# Mutating a nanobody against Perkinsus olseni subtilisin

The surface covered by this nanobody combined a loop at the start of the target chain with neighboring helices, where acidic side chains lay beside a hydrophobic patch. The target was subtilisin from Perkinsus olseni, possibly just one domain of it. All structures and binding outcomes described here came from computational prediction, and none was measured.

Target sequence: MQELRGSWAATVEALDFAIEIDAEVISMSLGAFTSEQTRRMLRRVLDEVQRNDIVLVVPAGNDGKYAYDYYPCWYSGSKSICVGALNNEQGTYMAMFSNFGEKVDIATYGKNICLGIAEDGSPQLATGTSISTPMVAGFVTILRSMGIQPSQVKSLLVNNADPLDHVGSAIRPGSGGLNAVRTIRAAIHELHRQLSPAGLRGNKQL

Starting nanobody: QVQLVETGGGLVQPGGSLRLSCTASGFTSTTNRRTWYRQAPGKQRELVAVIYSRIDITNYTDSVRGRFTISRDNTKNMVYLQMNSLKPEDTAVYYCNVRNTGSWGQGTQVTVSS

The two are predicted to dock like this:
């Protein structure tokens, strides 16, 4: 029996509630660098989310650091999506504040995003991987509503991303910036492939 | 309709122990989150302990941590609260619950007298 410690109690309760109501997608704009003991505890609930076929979408974090042990991002479950932020001015770089590494699955805009107009008429801007995260979650919801299986979501995003312009691995190999049009086209092709005779597809390669 | 029955309360001296039991009926035991609350006279009902059965996680309010233990028996659909090292401030009516029911049992009185 594992006892909760520290500030993660509300997160465990929220994830458990999402499982109980049979959520399909969770957008959760939170995270922290964690101890191994905290990660062991969190994996219990994160594994349950995975077993319930829920796509979990979380931020990479905003420390400009390698995201090792940044949870839930670094959990890296097959149905979990860790989201980085792009630098809007250059289009194809990770933002300097974004955490990075091979378990960051996809990135999108998250710097100086206009959320509305303030009372004085100035634009209300927001910055963070916490802004990028709900954009990806909304897109994942579209993919799920089209009939894309939870286990297919990550590969569709990653394989259809726009590559980043820099040296080294700031993101999952083969991934980059979210490309909504190319990803939707790939989803349509995948759905058409699934309509072919499923019994023959599973048994042979002609 | 969920029905909740709490038992095991009583009068006990400081430092004593009690074990509370919760029977729940009118639903399947698929709900992961099971809870104990307490309400002292003139106070709001407060969460005491929670168990998330499928993931083997528990939590406690700070005033009972290390003294109280929540547990379950899924074969009997029972939830327990083992209360050790009882103090006068633990005096309250204790209730079990299941998430989102809106229903409460009669509770069980725990009195820790000096």
């Amino acid at each position: 029996m594992q006892e909760l410690r520290g500030s993660w109690a509300a997160t465990v309760e929220a994830l458990d509630f999402a499982i109980e109501i049979d959520a399909e997608v969770i957008s959760m704009s939170l995270g922290a660098f964690t101890s191994e003991q905290t990660r062991r505890m969190l994996r219990r609930v994160l594994d349950e989310v995975q077993r319930n076929d829920i796509v979990l979408v979380v931020p990479a974090g905003n420390d400009g650091k390698y995201a090792y042990d940044y949870y839930p991002c670094w959990y890296s479950g097959s149905k979990s999506i860790c989201v980085g932020a792009l630098n809007n001015e250059q289009g194809t770089y990770m933002a300097m504040f974004s955490n990075f590494g091979e378990k960051v699955d996809i990135a999108t805009y998250g710097k100086n995003i206009c959320l509305g107009i303030a009372e004085d008429g100035s634009p209300q801007l927001a910055t963070g991987t916490s802004i990028s995260t709900p954009m990806v979650a909304g897109f994942v919801t579209i993919l799920r509503s089209m009939g894309i299986q939870p286990s297919q979501v990550k590969s569709l995003l990653v394989n259809n991303a726009d590559p980043l312009d820099h040296v080294g691995s700031a993101i999952r190999p083969g991934s980059g910036g979210l490309n909504a049009v190319r990803t939707i086209r790939a989803a349509i092709h995948e759905l058409h492939r699934q309509l072919s005779p499923a019994g023959l597809r599973g048994n042979k390669q002609l | 309709q969920v029905q909740l029955v709490e038992t095991g309360g009583g009068l006990v001296q400081p430092g004593g122990s009690l074990r509370l039991s919760c029977t729940a009926s009118g639903f399947t035991s698929t709900t992961n989150r099971r809870t104990w609350y307490r309400q002292a006279p003139g106070k709001q009902r407060e969460l005491v302990a929670v168990i998330y059965s499928r993931i083997d996680i528990t939590n406690y309010t700070d005033s009972v941590r290390g003294r109280f233990t929540i547990s379950r028996d899924n074969t009997k659909n029972m939830v327990y609260l083992q209360m050790n090292s009882l103090k006068p401030e633990d005096t309250a009516v204790y209730y079990c619950n299941v998430r989102n029911t809106g229903s409460w049992g009669q509770g069980t009185q725990v009195t820790v007298s000096s």

Residues are numbered sequentially along each chain, without an antibody numbering scheme. At the start, the nanobody's second binding loop, CDR2, lay against the helices and formed backbone hydrogen bonds with target Gln2 and Leu4. Arginines from all three binding loops and the framework formed salt bridges with acidic target residues. Each step made a mutation in the working design, the best sequence up to that point, and was judged against it.

## Step 1: T101N

With T101N in CDR3, predicted affinity was higher. Neither threonine nor asparagine made steady contact with the target here. Elsewhere, binder Arg54 gained a salt bridge to target Asp16 and packing against Ile19 and Glu48, while binder Tyr52 lost contact with target Val12. The benefit was therefore probably indirect, and T101N was kept.

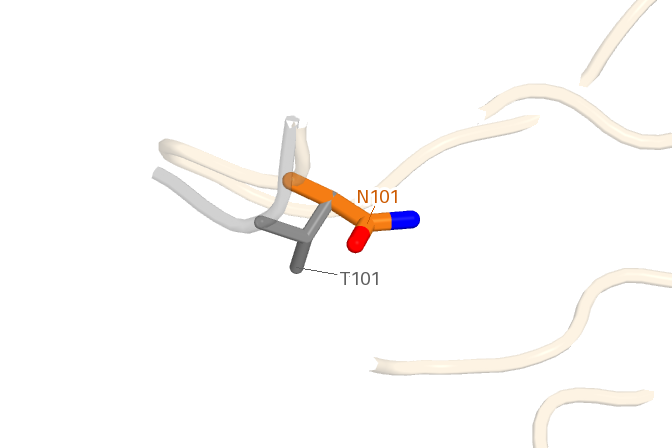
T101N, with the old side chain gray and the new one orange; target residues, blue in the close-ups, were too distant to draw here. These views use one predicted model apiece and draw its polar contacts as dashes; a bond that most other predictions lack is treated as absent in the text.

## Step 2: I57Y

The CDR2 mutation I57Y ranked far worse. Binder Ile57 had nestled among target Leu4, Val12, Met41 and Arg44. With tyrosine, the nanobody adopted a different pose, and the new ring met target Phe100, His166 and Ala170. The original patch may have been too cramped for a large aromatic group. Isoleucine stayed.

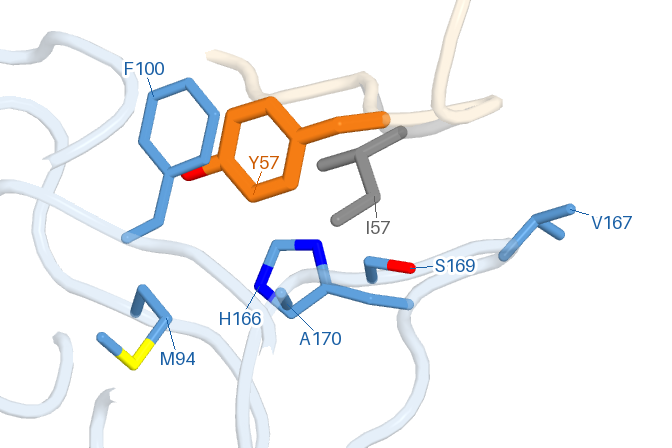
I57Y, with the old binder laid onto the new pose near target Phe100, His166 and Ala170.

## Step 3: R33S

The predicted effect of R33S in CDR1 was positive. Arginine had rested against target Glu13 and formed a salt bridge with it, whereas serine only grazed Asp16 and Glu20. Binder Tyr52 regained contact with target Val12, and binder Asn32 lost its hydrogen bond to target Asp16.

An exposed salt bridge can be worth little, because both charges must shed water to pair up. A smaller residue may also have let its neighbors settle better. R33S joined T101N in the working design.

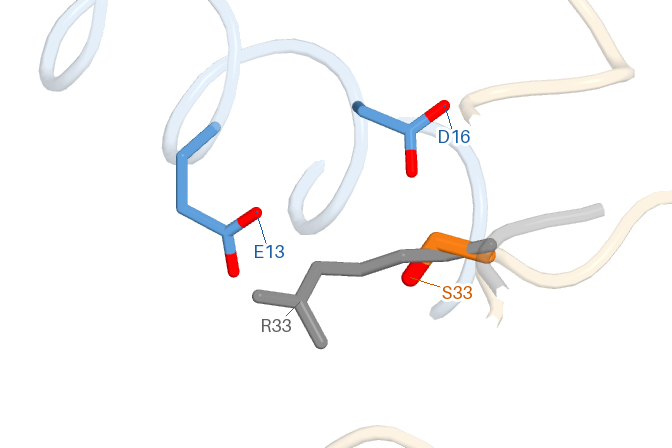
R33S beside target Glu13 and Asp16.

## Step 4: I51T

The modelled interaction got weaker with I51T in CDR2. Isoleucine had packed against target Met1, which the shorter, more polar threonine hardly reached. Binder Arg65 also lost a hydrogen bond to the backbone of target Leu4. Reduced hydrophobic contact with the methionine was a plausible cause, and the mutation was dropped.

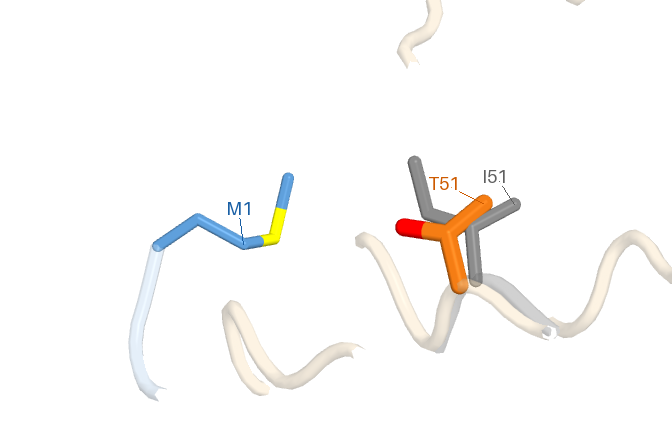
I51T beside target Met1.

## Step 5: I57K

Predicted affinity was far lower with I57K. Isoleucine had fitted against target Leu4, Val12, Met41 and Arg44, but the lysine variant could not be placed reliably. A positive charge would probably be costly among these nonpolar groups, especially next to an arginine. The working design kept Ile57.

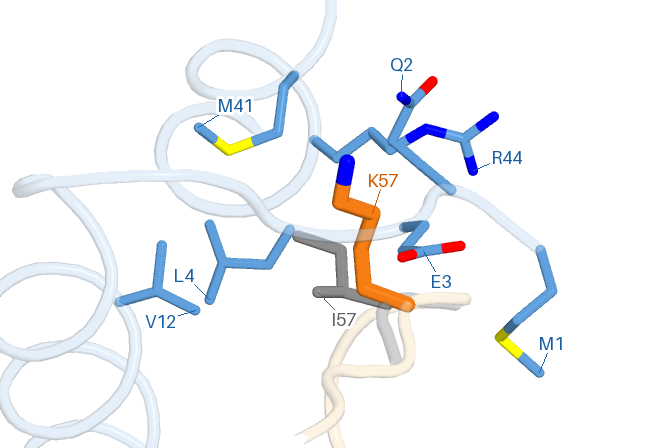
I57K laid onto the earlier design's pose, near target Leu4, Val12, Met41 and Arg44.

## Step 6: T58Y

T58Y in CDR2 left predicted affinity about the same. Tyrosine preserved the backbone hydrogen bonds to target Gln2 and Leu4 and extended the packing from Met1 to Gln2 and Glu3. Binder Arg54 gained a hydrogen bond to the backbone of target Asp16, while binder Arg65 lost its bond to target Leu4. Broader contact brought no net benefit, so threonine remained.

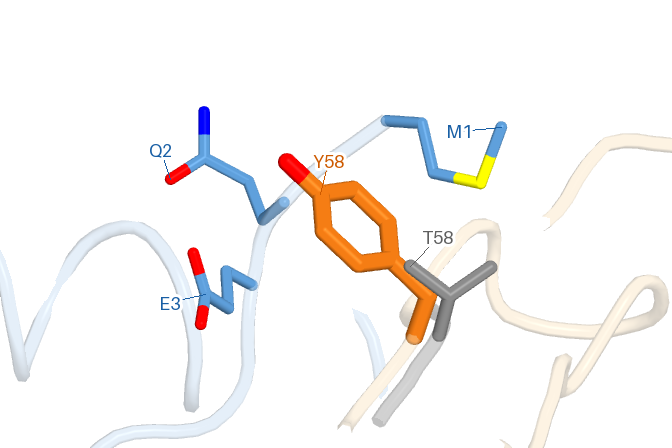
T58Y alongside target Met1, Gln2 and Glu3.

## Step 7: R54M

R54M in CDR2 had a strongly negative predicted effect. Arginine had formed a salt bridge with target Asp16 while lying against Ile19, Glu20 and Glu48. With methionine, no dependable binding arrangement emerged. Methionine is long and flexible but uncharged, which suggested that packing alone was insufficient in this acidic neighborhood. Arg54 was retained.

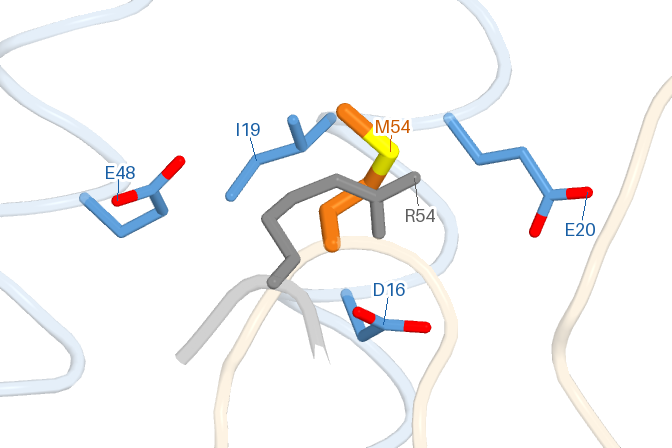
R54M among target Asp16, Ile19, Glu20 and Glu48.

## Step 8: I57Q

I57Q made the modelled interaction much weaker. Isoleucine's fit against target Leu4, Val12, Met41 and Arg44 gave way to an uncertain pose. Glutamine is neutral, so charge alone could not explain the losses at this position. Together, the tyrosine, lysine and glutamine results pointed to a need for a compact, nonpolar side chain. The mutation was discarded.

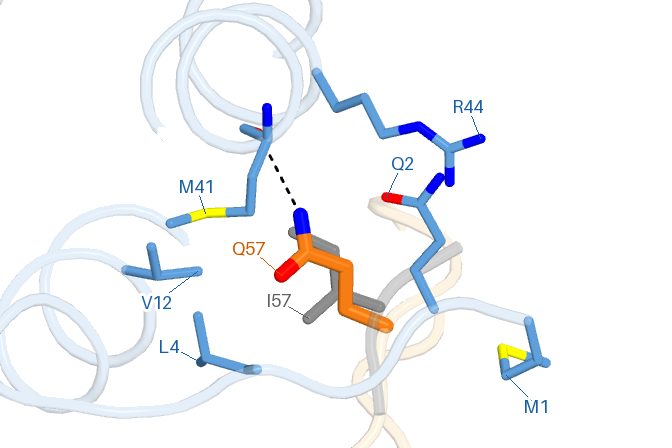
I57Q near target Leu4, Val12, Met41 and Arg44.

## Step 9: T58N

The T58N variant ranked worse. Like threonine, asparagine touched target Met1 and kept the backbone hydrogen bonds to Gln2 and Leu4. The bond from binder Arg65 to target Leu4 disappeared, but T58Y had lost it too without penalty. The contacts thus left this result unexplained, and Thr58 stayed.

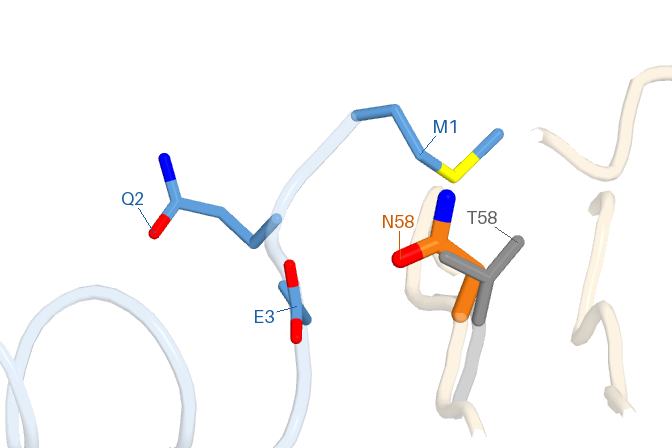
T58N alongside target Met1, Gln2 and Glu3.

## Step 10: D56T

With D56T in CDR2, predicted affinity was much lower. Aspartate had leaned on target Met1 and made a backbone hydrogen bond with Gln2, whereas the threonine variant had no trustworthy placement. Either the lost charge or threonine's branching close to the backbone could have been responsible. The mutation was not carried forward.

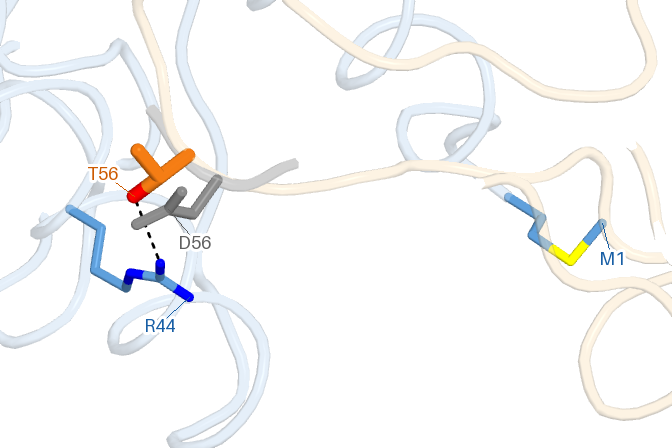
D56T near target Met1 and Arg44.

## Step 11: D56M

The predicted effect of D56M was roughly neutral. Methionine kept both the contact with target Met1 and the backbone bond to Gln2, and binder Arg54 gained a hydrogen bond to the backbone of target Asp16. Negative charge therefore seemed dispensable at binder position 56, making threonine's branched shape the likelier problem in the previous step. With nothing gained, the working design retained aspartate.

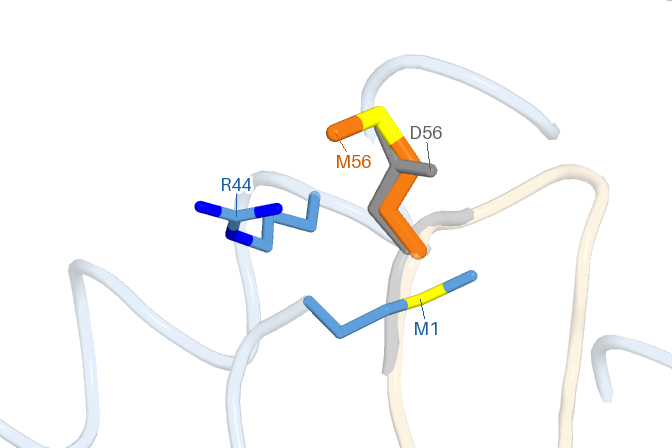
D56M near target Met1 and Arg44.

## Step 12: R54N

R54N ranked far worse. Arginine had bridged to target Asp16 and touched Ile19, Glu20 and Glu48, but the asparagine variant found no convincing pose. Asparagine can form hydrogen bonds, yet polarity apparently could not replace arginine's reach and charge. The mutation was set aside.

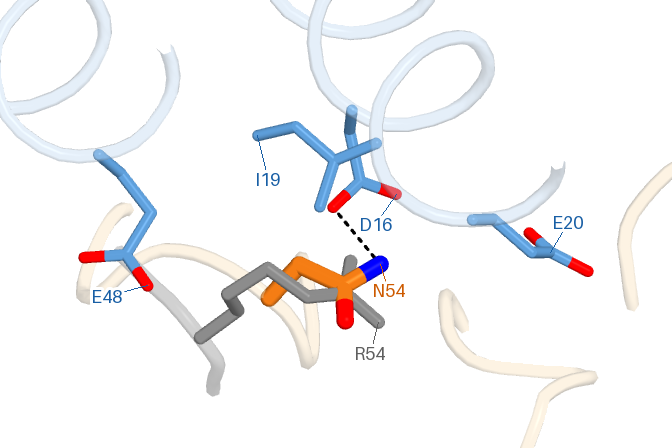
R54N among target Asp16, Ile19, Glu20 and Glu48.

## Step 13: T30S

The modelled interaction got stronger with T30S in CDR1. Neither residue touched the target consistently, so the contacts offered no explanation. Removing a methyl group may have eased the loop's conformation. T30S was added to T101N and R33S.

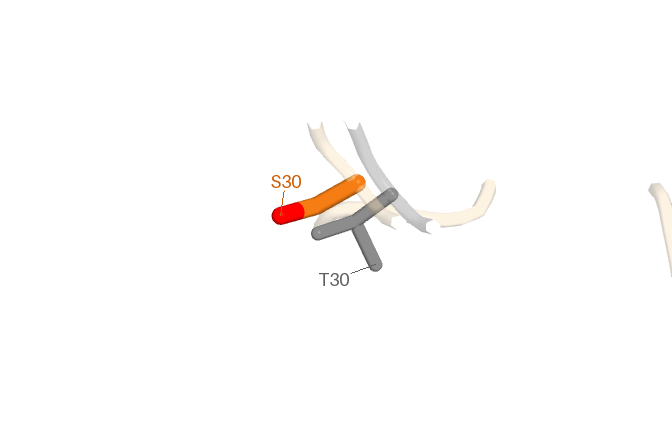
T30S, with no target residue near enough to draw.

## Step 14: N100P

For N100P in CDR3, the predicted effect was strongly negative. Asparagine had only brushed target Phe17. Proline packed against target Glu20, while neighboring binder Arg99 lost its packing against target Asp16. Proline restricts the backbone and lacks an amide hydrogen, so it may have distorted the loop that presented Arg99. Asparagine was kept.

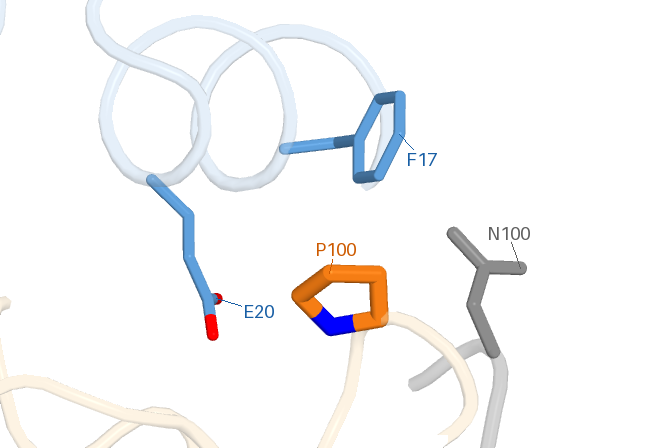
N100P beside target Phe17 and Glu20.

## Step 15: R54S

R54S gave far lower predicted affinity. In place of arginine's salt bridge to target Asp16 and its contacts with Ile19, Glu20 and Glu48, there was no reliably modelled interface. Serine, like methionine and asparagine, lacks the positive charge that this site appeared to favor. The working design was unchanged.

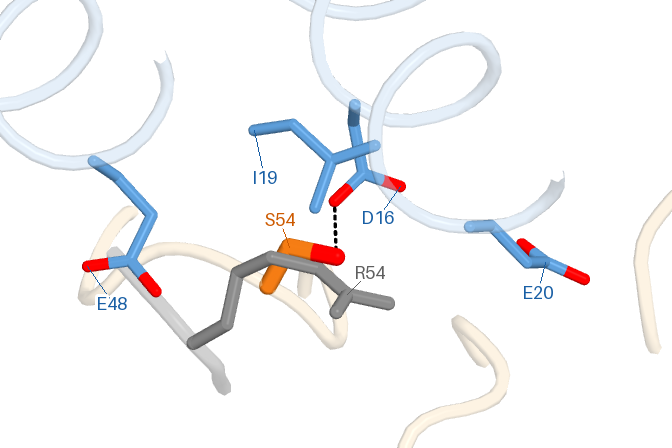
R54S among target Asp16, Ile19, Glu20 and Glu48.

## The design with T30S, R33S and T101N

The best design carried T30S, R33S and T101N. It ranked far better than the starting nanobody, and its interface was predicted with confidence.

Final nanobody: QVQLVETGGGLVQPGGSLRLSCTASGFTSSTNSRTWYRQAPGKQRELVAVIYSRIDITNYTDSVRGRFTISRDNTKNMVYLQMNSLKPEDTAVYYCNVRNNGSWGQGTQVTVSS

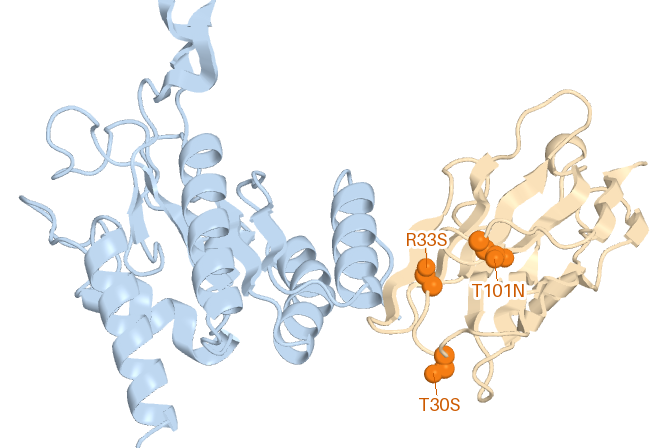
The whole final complex, with the target pale blue, the binder pale orange and the side chains changed by T30S, R33S and T101N as orange spheres.

## What this target wanted from a binder

The predictions favored an interface carried by CDR2. Binder position 57 called for a compact hydrophobic side chain, isoleucine, against target Leu4, Val12, Met41 and Arg44. Position 54 called for the long, positive arginine beside target Asp16, and position 51 did better with nonpolar isoleucine against target Met1. Binder positions 56 and 58 held the target's loop through backbone hydrogen bonds, accepting aspartate or methionine at 56 and threonine or tyrosine at 58.

Other contacts were never tested by mutation. These included binder Tyr52 and Ile55 on the helices, binder Arg65 paired with target Glu3, and binder Arg99 bridging to target Glu13, Asp16 and Glu20.

The predictions disfavored polar, charged or bulky aromatic replacements at binder position 57, uncharged residues at 54, threonine at 51 or 56, asparagine at 58 and proline at 100. They favored preserving the CDR2 core and adjusting its surroundings, with serine at 30 and 33 and asparagine at 101, all of which made little or no direct contact with the target.